# Nanobody edits against a Bacteroidota tetratricopeptide repeat protein

The target is a tetratricopeptide repeat-containing protein from Bacteroidota, possibly just one domain of it.

Target sequence: MNHSEYIKSLENEQMPEGLSVYLQSLWLDKKGEWDRAHGLIDSLPGEDAARLHAYLHRKEGDLSNAGYWYSRVGTDRPDSSLDEEWDELLRYFLGKDGS

Starting nanobody, numbered sequentially along the chain: QVQLQESGGGLVQAGGSLRLSCAASGGIDSIVAMAWFRQAPGKAREFAAGIRVVSGRTDYEDSVKGRFTISRDNAKNTMYLQMNSLKPEDTAVYYCAAANAPGSRRGYEESYYDYWGKGTQVTVSS

A model of the two together, with the target as the first chain:
Amino acid sequence: MNHSEYIKSLENEQMPEGLSVYLQSLWLDKKGEWDRAHGLIDSLPGEDAARLHAYLHRKEGDLSNAGYWYSRVGTDRPDSSLDEEWDELLRYFLGKDGS
Amino acid sequence: QVQLQESGGGLVQAGGSLRLSCAASGGIDSIVAMAWFRQAPGKAREFAAGIRVVSGRTDYEDSVKGRFTISRDNAKNTMYLQMNSLKPEDTAVYYCAAANAPGSRRGYEESYYDYWGKGTQVTVSS
């Protein structure tokens, strides 16, 4: 699935099949289902889950917790808007899903 | 894999203009940032200008600010550097770079960029 197809899928009620858990989390977040988005990656290890933890906690306003997760990834909290961060994460995970 | 190819370099007199192009191909949907770096003779390679793919936000090294303009054509996946009022000190090999990973504060660092072109020579004569 490319970026354009993913964006179009947000117009549907059903999430597309075959998305990675990270892409599923971003999809649910964009649909306004924060708790489900967080739940999918909550217990997952690794830097990819940490990237989504950082973003999701930033979005909810828990900036102390978000800062912890950004430091786990080795980066700072971005200056970009939440929507810009979401799209950059989408591009990042689409690049990894090319496997 | 992302591949980057620069073009538009050459010889120009001081005060002149050049437009560099960087065509991206391969896994281009994954690119979040692009930049131009330059390496003058005997110097380290340094950031010149950068652009965020999603927002279009730009950033410039101080010595080129007001003279260079970075832009990107999303439909063509091509980044441009318009260089005006060129000076002999702008003489360098100019490299196109692209990054896959999110990160807003690292745009000036070479280590942030995952993909690099081979470079194009710009020579400004007095």

All structures and binding outcomes here are computational predictions, and none comes from an assay.

## CDR2 and the target's acidic helix

The first round makes Val53Ala in the binder's CDR2, where the valine only grazes the target's Arg91. The variant's predicted affinity is far lower than that of the incumbent, which for now is the starting design. It yields no reliable pose. So faint a contact hardly explains the loss, and the valine may instead support the loop's shape.

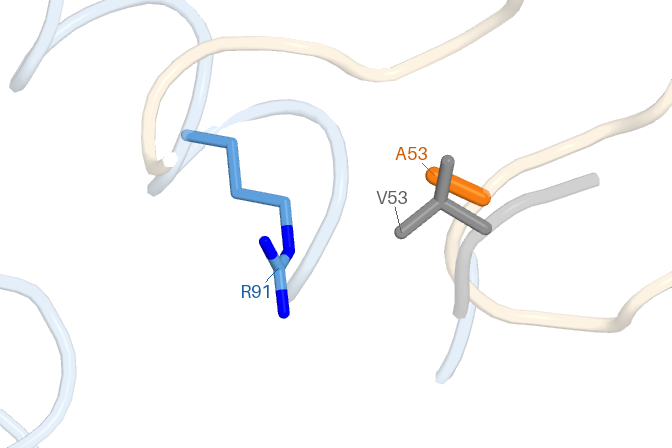
Val53Ala near the target's Arg91, with the old side chain gray, the new one orange and target residues blue. In every panel, a dashed line is a polar contact in that particular model; the discussion ignores those that don't recur across predictions.

Next, Val54Ala and Ser55Asn come together. The valine lies against the target's Glu84 and Asp87, and the serine against Glu84. Should both edits be made, recognition is predicted to deteriorate sharply. The complex cannot be placed with confidence. Alanine may cover too little of the helix, or asparagine may fit badly, but the pair cannot be disentangled.

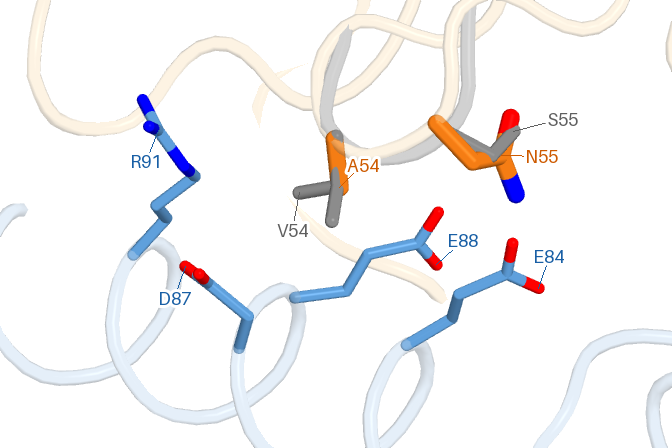
Val54Ala and Ser55Asn laid onto the earlier design's pose, with the target's Glu84, Asp87, Glu88 and Arg91.

## CDR3, between Tyr92 and the target's loop

Ser104Val replaces a CDR3 serine that has no consistent contact with the target. Against the incumbent, it is predicted to leave a poorer binder. No dependable pose emerges, and the contacts offer no explanation. Perhaps the loop prefers a small polar residue to a branched hydrophobic one.

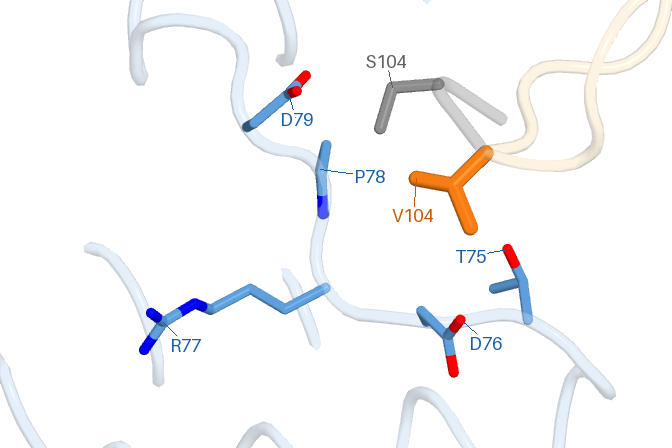
Ser104Val beside the target's residues from Thr75 to Asp79.

Ala101Ile enlarges a CDR3 residue that rests on the target's Tyr92. This variant has higher predicted affinity and becomes the incumbent. The isoleucine only brushes the target's Arg51 and Tyr92, while the binder's Ser104 gains a hydrogen bond to Asp79. I suspect the benefit is indirect, with the branched side chain settling the loop in a useful position.

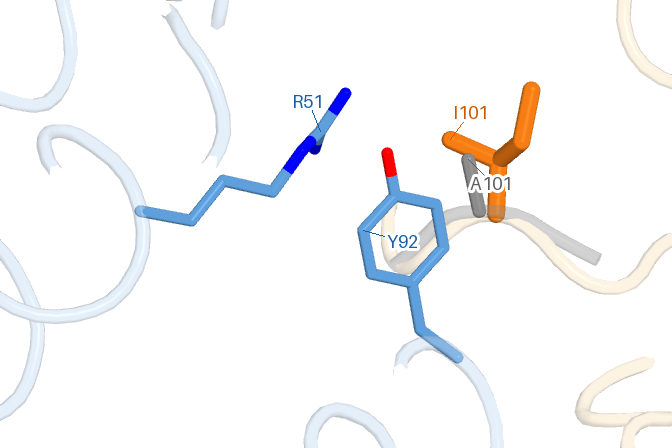
Ala101Ile with the target's Arg51 and Tyr92.

The following round pairs Gly103Tyr with Ser104Gly. The glycine just reaches the target's Glu88, and the serine makes its hydrogen bond to Asp79. With both edits, modelled recognition deteriorates greatly. Tyr103 lies against the target's Tyr70, Thr75, Pro78, Glu85 and Leu89 and forms a backbone hydrogen bond to Glu88, while Gly104 merely skims Thr75. The added surface may not repay the lost bond or a distorted loop, though either edit could be responsible.

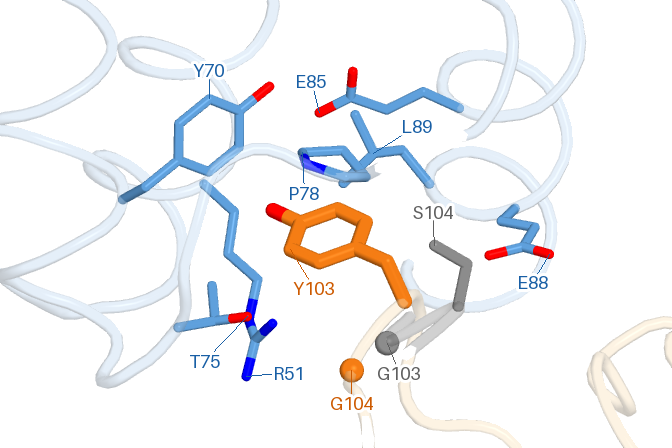
Gly103Tyr and Ser104Gly with the target's Tyr70, Thr75, Pro78, Glu85, Glu88 and Leu89.

Asn100Ile and Pro102Trp also arrive together. The asparagine lightly touches the target's Tyr92, and the proline nestles against Glu88, Leu89 and Tyr92. The pair is predicted to leave a much poorer binder than the incumbent. Its binding mode is unresolved. Tryptophan could be too large for the proline's seat, but the isoleucine may contribute as well.

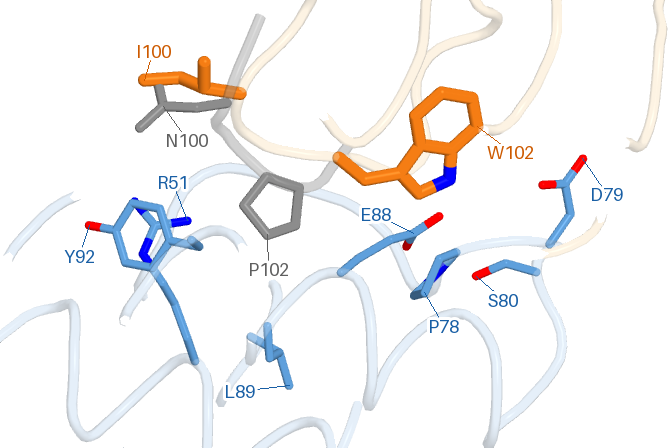
Pro102Trp and Asn100Ile near the target's Arg51, Glu88, Leu89 and Tyr92.

Pro102Leu changes that proline alone, at its seat on the target's Glu88, Leu89 and Tyr92. Computed affinity is far lower than the incumbent's. No convincing pose is found, so hydrophobicity alone seems insufficient. Proline's compact ring and constrained backbone probably matter.

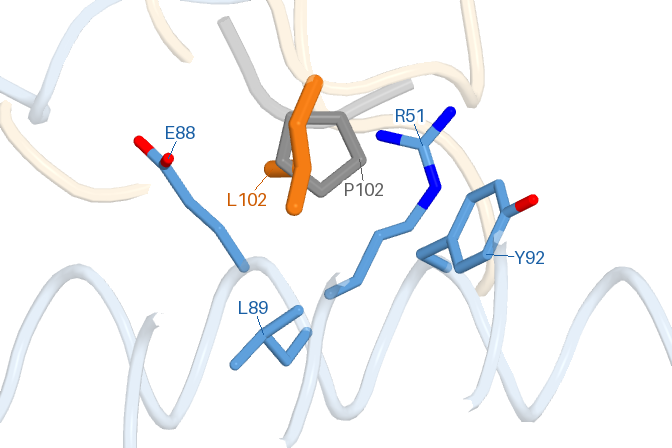
Pro102Leu with the target's Arg51, Glu88, Leu89 and Tyr92.

## Polar contacts across the CDRs

Arg52Ile removes the CDR2 arginine that forms a salt bridge with the target's Glu88. Should this edit be made, recognition is expected to deteriorate severely. The variant finds no settled position on the target. Isoleucine cannot pair with a carboxylate, and this acidic helix likely needs the positive partner.

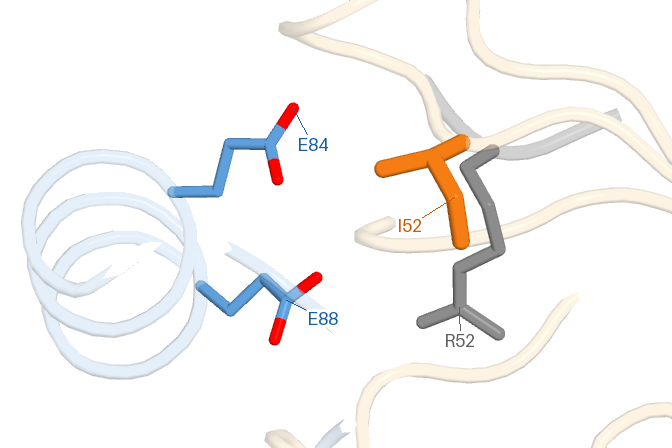
Arg52Ile facing the target's Glu84 and Glu88.

In CDR1, Asp29Glu lengthens a residue that leans on the target's His3 and hydrogen-bonds to that residue's backbone, while its own backbone bonds to Arg91. Against the incumbent, the edit is predicted to leave a far weaker binder. The pose becomes uncertain. Since the charge is unchanged, the extra methylene presumably spoils the geometry.

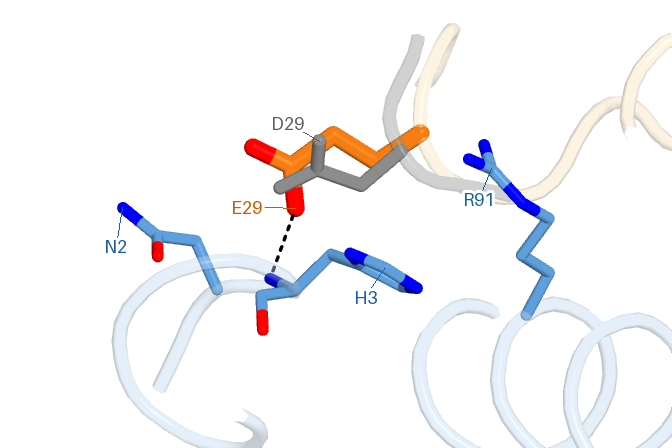
Asp29Glu with the target's Asn2, His3 and Arg91.

Ser55Leu replaces the CDR2 serine, which in the incumbent hydrogen-bonds to the target's Glu84. The variant's predicted affinity is much lower. There is no trustworthy pose to inspect, but leucine would remove the hydroxyl and crowd a carboxylate with hydrocarbon. A need for a small donor here would also fit the earlier pair containing Asn55.

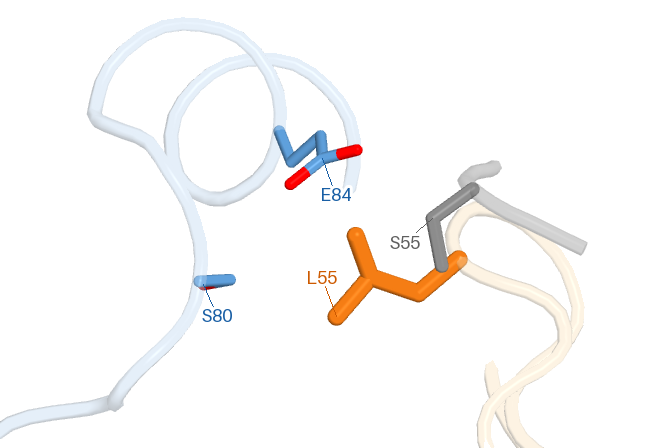
Ser55Leu near the target's Ser80 and Glu84.

Ile31Asp puts a charge into CDR1, where the isoleucine has only a glancing contact with the target's Arg91. With this edit, recognition is predicted to fall steeply. No firm binding mode appears. Arg91 might look like a partner for aspartate, but its neighbors on the helix include several acids that could repel it. The isoleucine may also help hold CDR1 in shape.

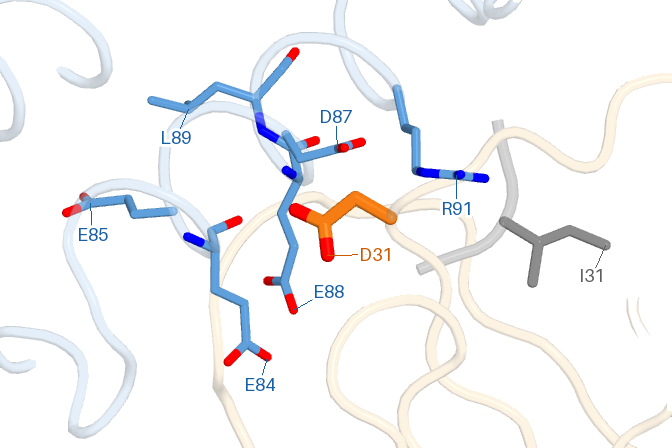
Ile31Asp laid onto the earlier design's pose, with the target's Glu84, Glu85, Asp87, Glu88 and Arg91.

Back in CDR3, Arg105Ile replaces an arginine that hydrogen-bonds to the backbone of the target's Arg77 and lies along Asp79. The edit is expected to leave a much poorer binder than the incumbent. Isoleucine contacts only Asp76. The likely cost is the loss of a long, positively charged donor that suits this aspartate-bearing loop.

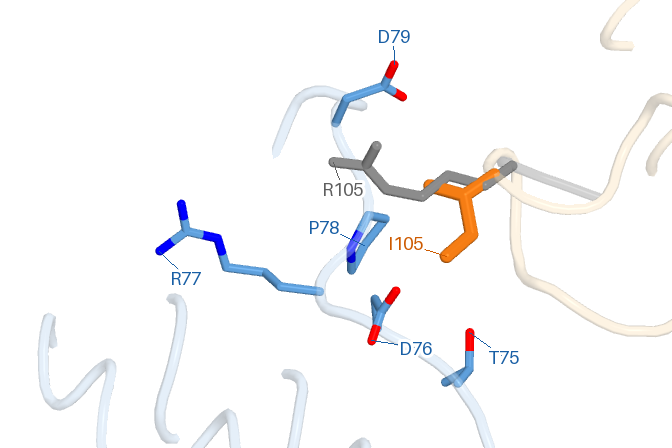
Arg105Ile beside the target's loop at Asp76, Arg77, Pro78 and Asp79.

Ser104Arg brings an arginine to the neighboring position, where serine bonds to the target's Asp79. Modelled affinity is far below the incumbent's. The complex has no well-defined pose. A complementary charge is apparently not enough, perhaps because arginine is too long to reproduce the serine's close hydrogen bond.

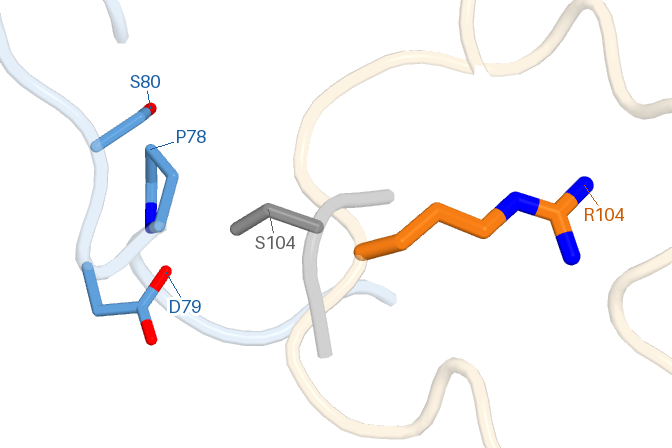
Ser104Arg with the target's Pro78, Asp79 and Ser80.

## Packing along the helix from Asp83 to Tyr92

This round combines Val32Ile in CDR1 with Asp114Ala in CDR3. The valine sits against the target's Glu88 and Arg91, and the aspartate has no lasting target contact. Should both be made, recognition is predicted to improve, so the variant becomes the incumbent.

Ile32 keeps the valine's contacts and also reaches Tyr92, while Ala114 stays clear of the target. Elsewhere, the binder's Asp29 loses its hydrogen bonds to His3 and Arg91, and Pro102 loses touch with Glu88. Fuller packing could explain the gain, as could removing a negative charge from the binder of an acidic target. Neither edit is tested alone.

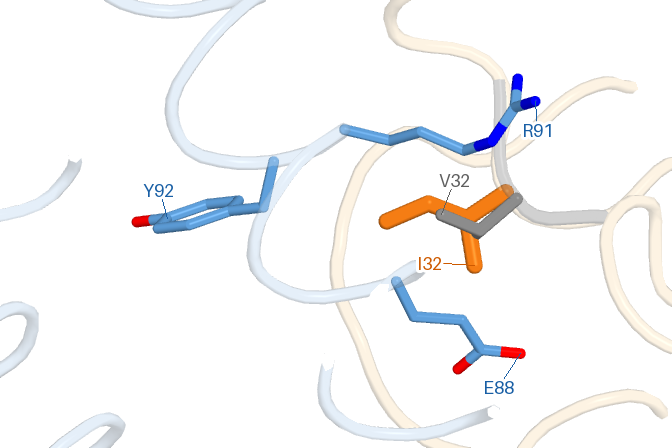
Val32Ile with the target's Glu88, Arg91 and Tyr92.

Val54Tyr enlarges the CDR2 residue lying on the target's Glu84 and Asp87. Against the incumbent, it is predicted to leave a better binder, and it too is carried forward. The tyrosine keeps those contacts and extends to Asp83, probably covering more of the helix while offering a polar tip suited to its acidic surface.

The rest of the binder adjusts. Asp29 meets the target's Asn2 and regains its backbone bond to Arg91, and Pro102 returns to Glu88. In exchange, Ile31 loses a backbone bond to Arg91, and Ser55 no longer presses against Glu84.

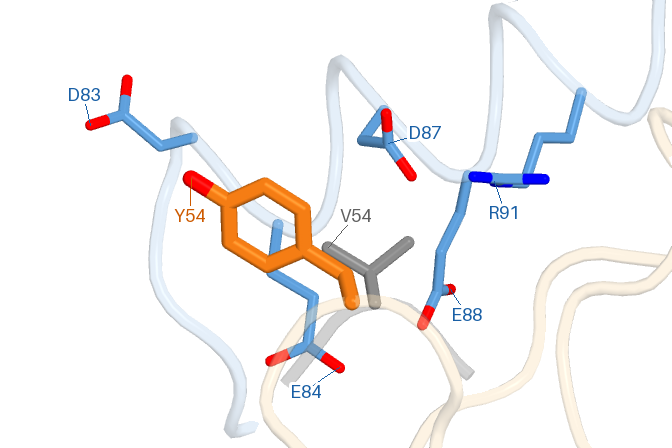
Val54Tyr with the target's Asp83, Glu84, Asp87, Glu88 and Arg91.

Ile32Phe puts a ring where the isoleucine contacts the target's Glu88, Arg91 and Tyr92. The variant's predicted affinity is far lower than the incumbent's. Phenylalanine touches the same residues, but the pose moves. The binder's Tyr54 now meets Arg91, while Asp29 loses its contacts with Asn2 and His3 and its backbone bond to Arg91. The ring appears too bulky, levering that part of CDR1 away.

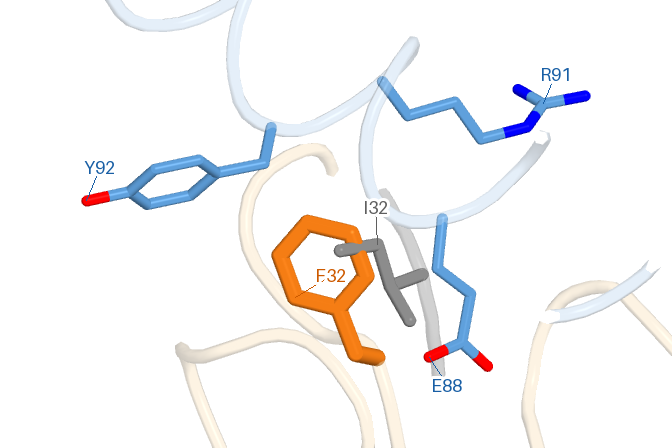
Ile32Phe with the target's Glu88, Arg91 and Tyr92.

## The CDR3 contacts revisited

Ser104Arg is now made on the current incumbent, whose serine hydrogen-bonds to both the side chain and the backbone of the target's Asp79. With this edit, recognition is predicted to deteriorate. This time there is a pose, in which arginine bonds to the backbone of the target's Gly74 and lies against Gly74 and Thr75.

The binder's Pro102 gains a backbone bond to Arg51, but Ile32 leaves Tyr92, and Arg105 loses its hold on Arg77 and Asp79. The long side chain seems to find new partners at the expense of the loop's existing fit.

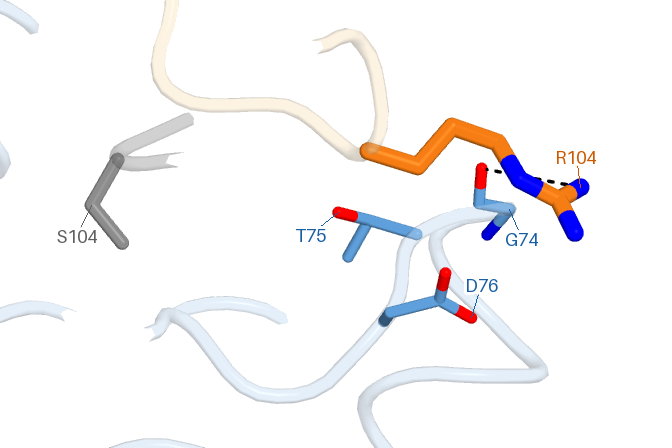
Ser104Arg with the old binder laid onto the new pose, near the target's Gly74, Thr75 and Asp76.

Pro102Ala trims the proline seated on the target's Glu88, Leu89 and Tyr92. Against the incumbent, it is predicted to leave a far poorer binder. Alanine retains Leu89 and Tyr92 and adds a backbone bond to Arg51, but misses Glu88. The binder's Ile32 also loses Tyr92, Ser104 its bond to the Asp79 backbone, and Arg105 its contact with Asp79. With both smaller and larger replacements faring badly, the proline probably organizes the loop as well as filling space.

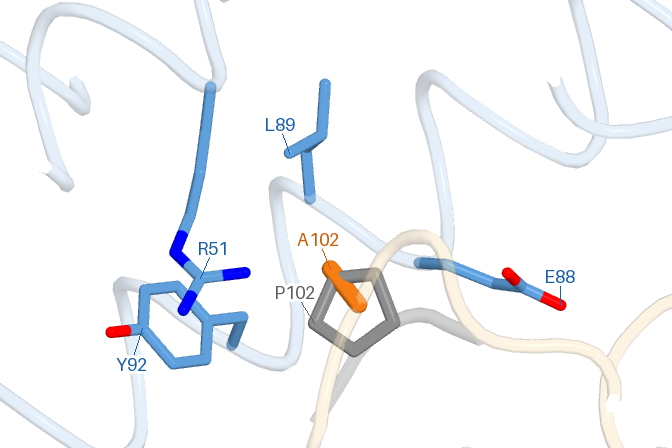
Pro102Ala with the target's Arg51, Glu88, Leu89 and Tyr92.

Asn100Trp replaces the CDR3 asparagine that only skims the target's Tyr92. The variant's computed affinity is much lower than the incumbent's. No credible pose results, and the slight original contact does not explain why. Asparagine may help shape CDR3 in a way that neither tryptophan nor the earlier isoleucine can.

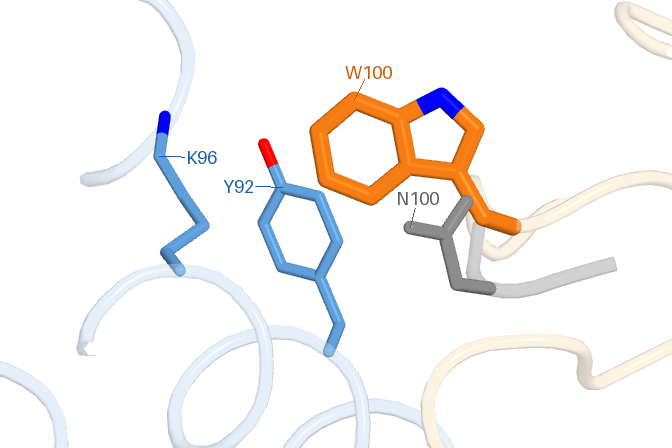
Asn100Trp near the target's Tyr92 and Lys96.

## The whole interface

The best design overall carries Val32Ile, Val54Tyr, Ala101Ile and Asp114Ala. It is predicted to bind far better than the starting nanobody, and its interface is modelled with confidence.

Final sequence: QVQLQESGGGLVQAGGSLRLSCAASGGIDSIIAMAWFRQAPGKAREFAAGIRVYSGRTDYEDSVKGRFTISRDNAKNTMYLQMNSLKPEDTAVYYCAAANIPGSRRGYEESYYAYWGKGTQVTVSS

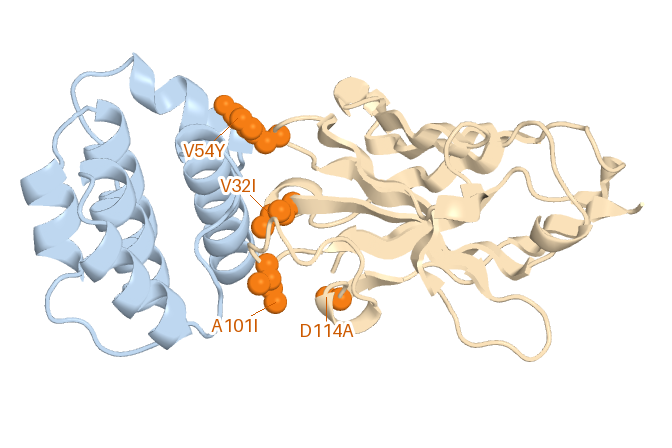
The whole final complex, with the target pale blue, the binder pale orange and side chains that differ from the start as orange spheres.

Along the target's helix from Asp83 to Tyr92, the predictions favor close packing combined with well-placed polar partners. The binder's Arg52 forms salt bridges with Glu84 and Glu88, Ser55 offers a small donor to Glu84, and Tyr54 spreads over Asp83, Glu84 and Asp87. Position 32 suits a medium, branched aliphatic side chain against Glu88, Arg91 and Tyr92, and position 102 needs proline against Glu88, Leu89 and Tyr92.

At the target's loop, they favor a short hydroxyl-bearing Ser104 for Asp79 and a long, cationic Arg105 reaching the Arg77 backbone. The binder's Arg57 also pairs with Asp79, although no round tests it. Near the target's N-terminus, the short Asp29 engages Asn2 and His3 while its backbone bonds to Arg91. Isoleucine is preferred to alanine at 101, probably for loop shape.

The predictions disfavor hydrophobic replacements for the binder's Arg52, Ser55 and Arg105, an acid at 31, phenylalanine at 32, and longer side chains at 29 or 104. They also favor keeping Val53, Ile31 and Asn100, whose slight contacts understate how costly the tested replacements are.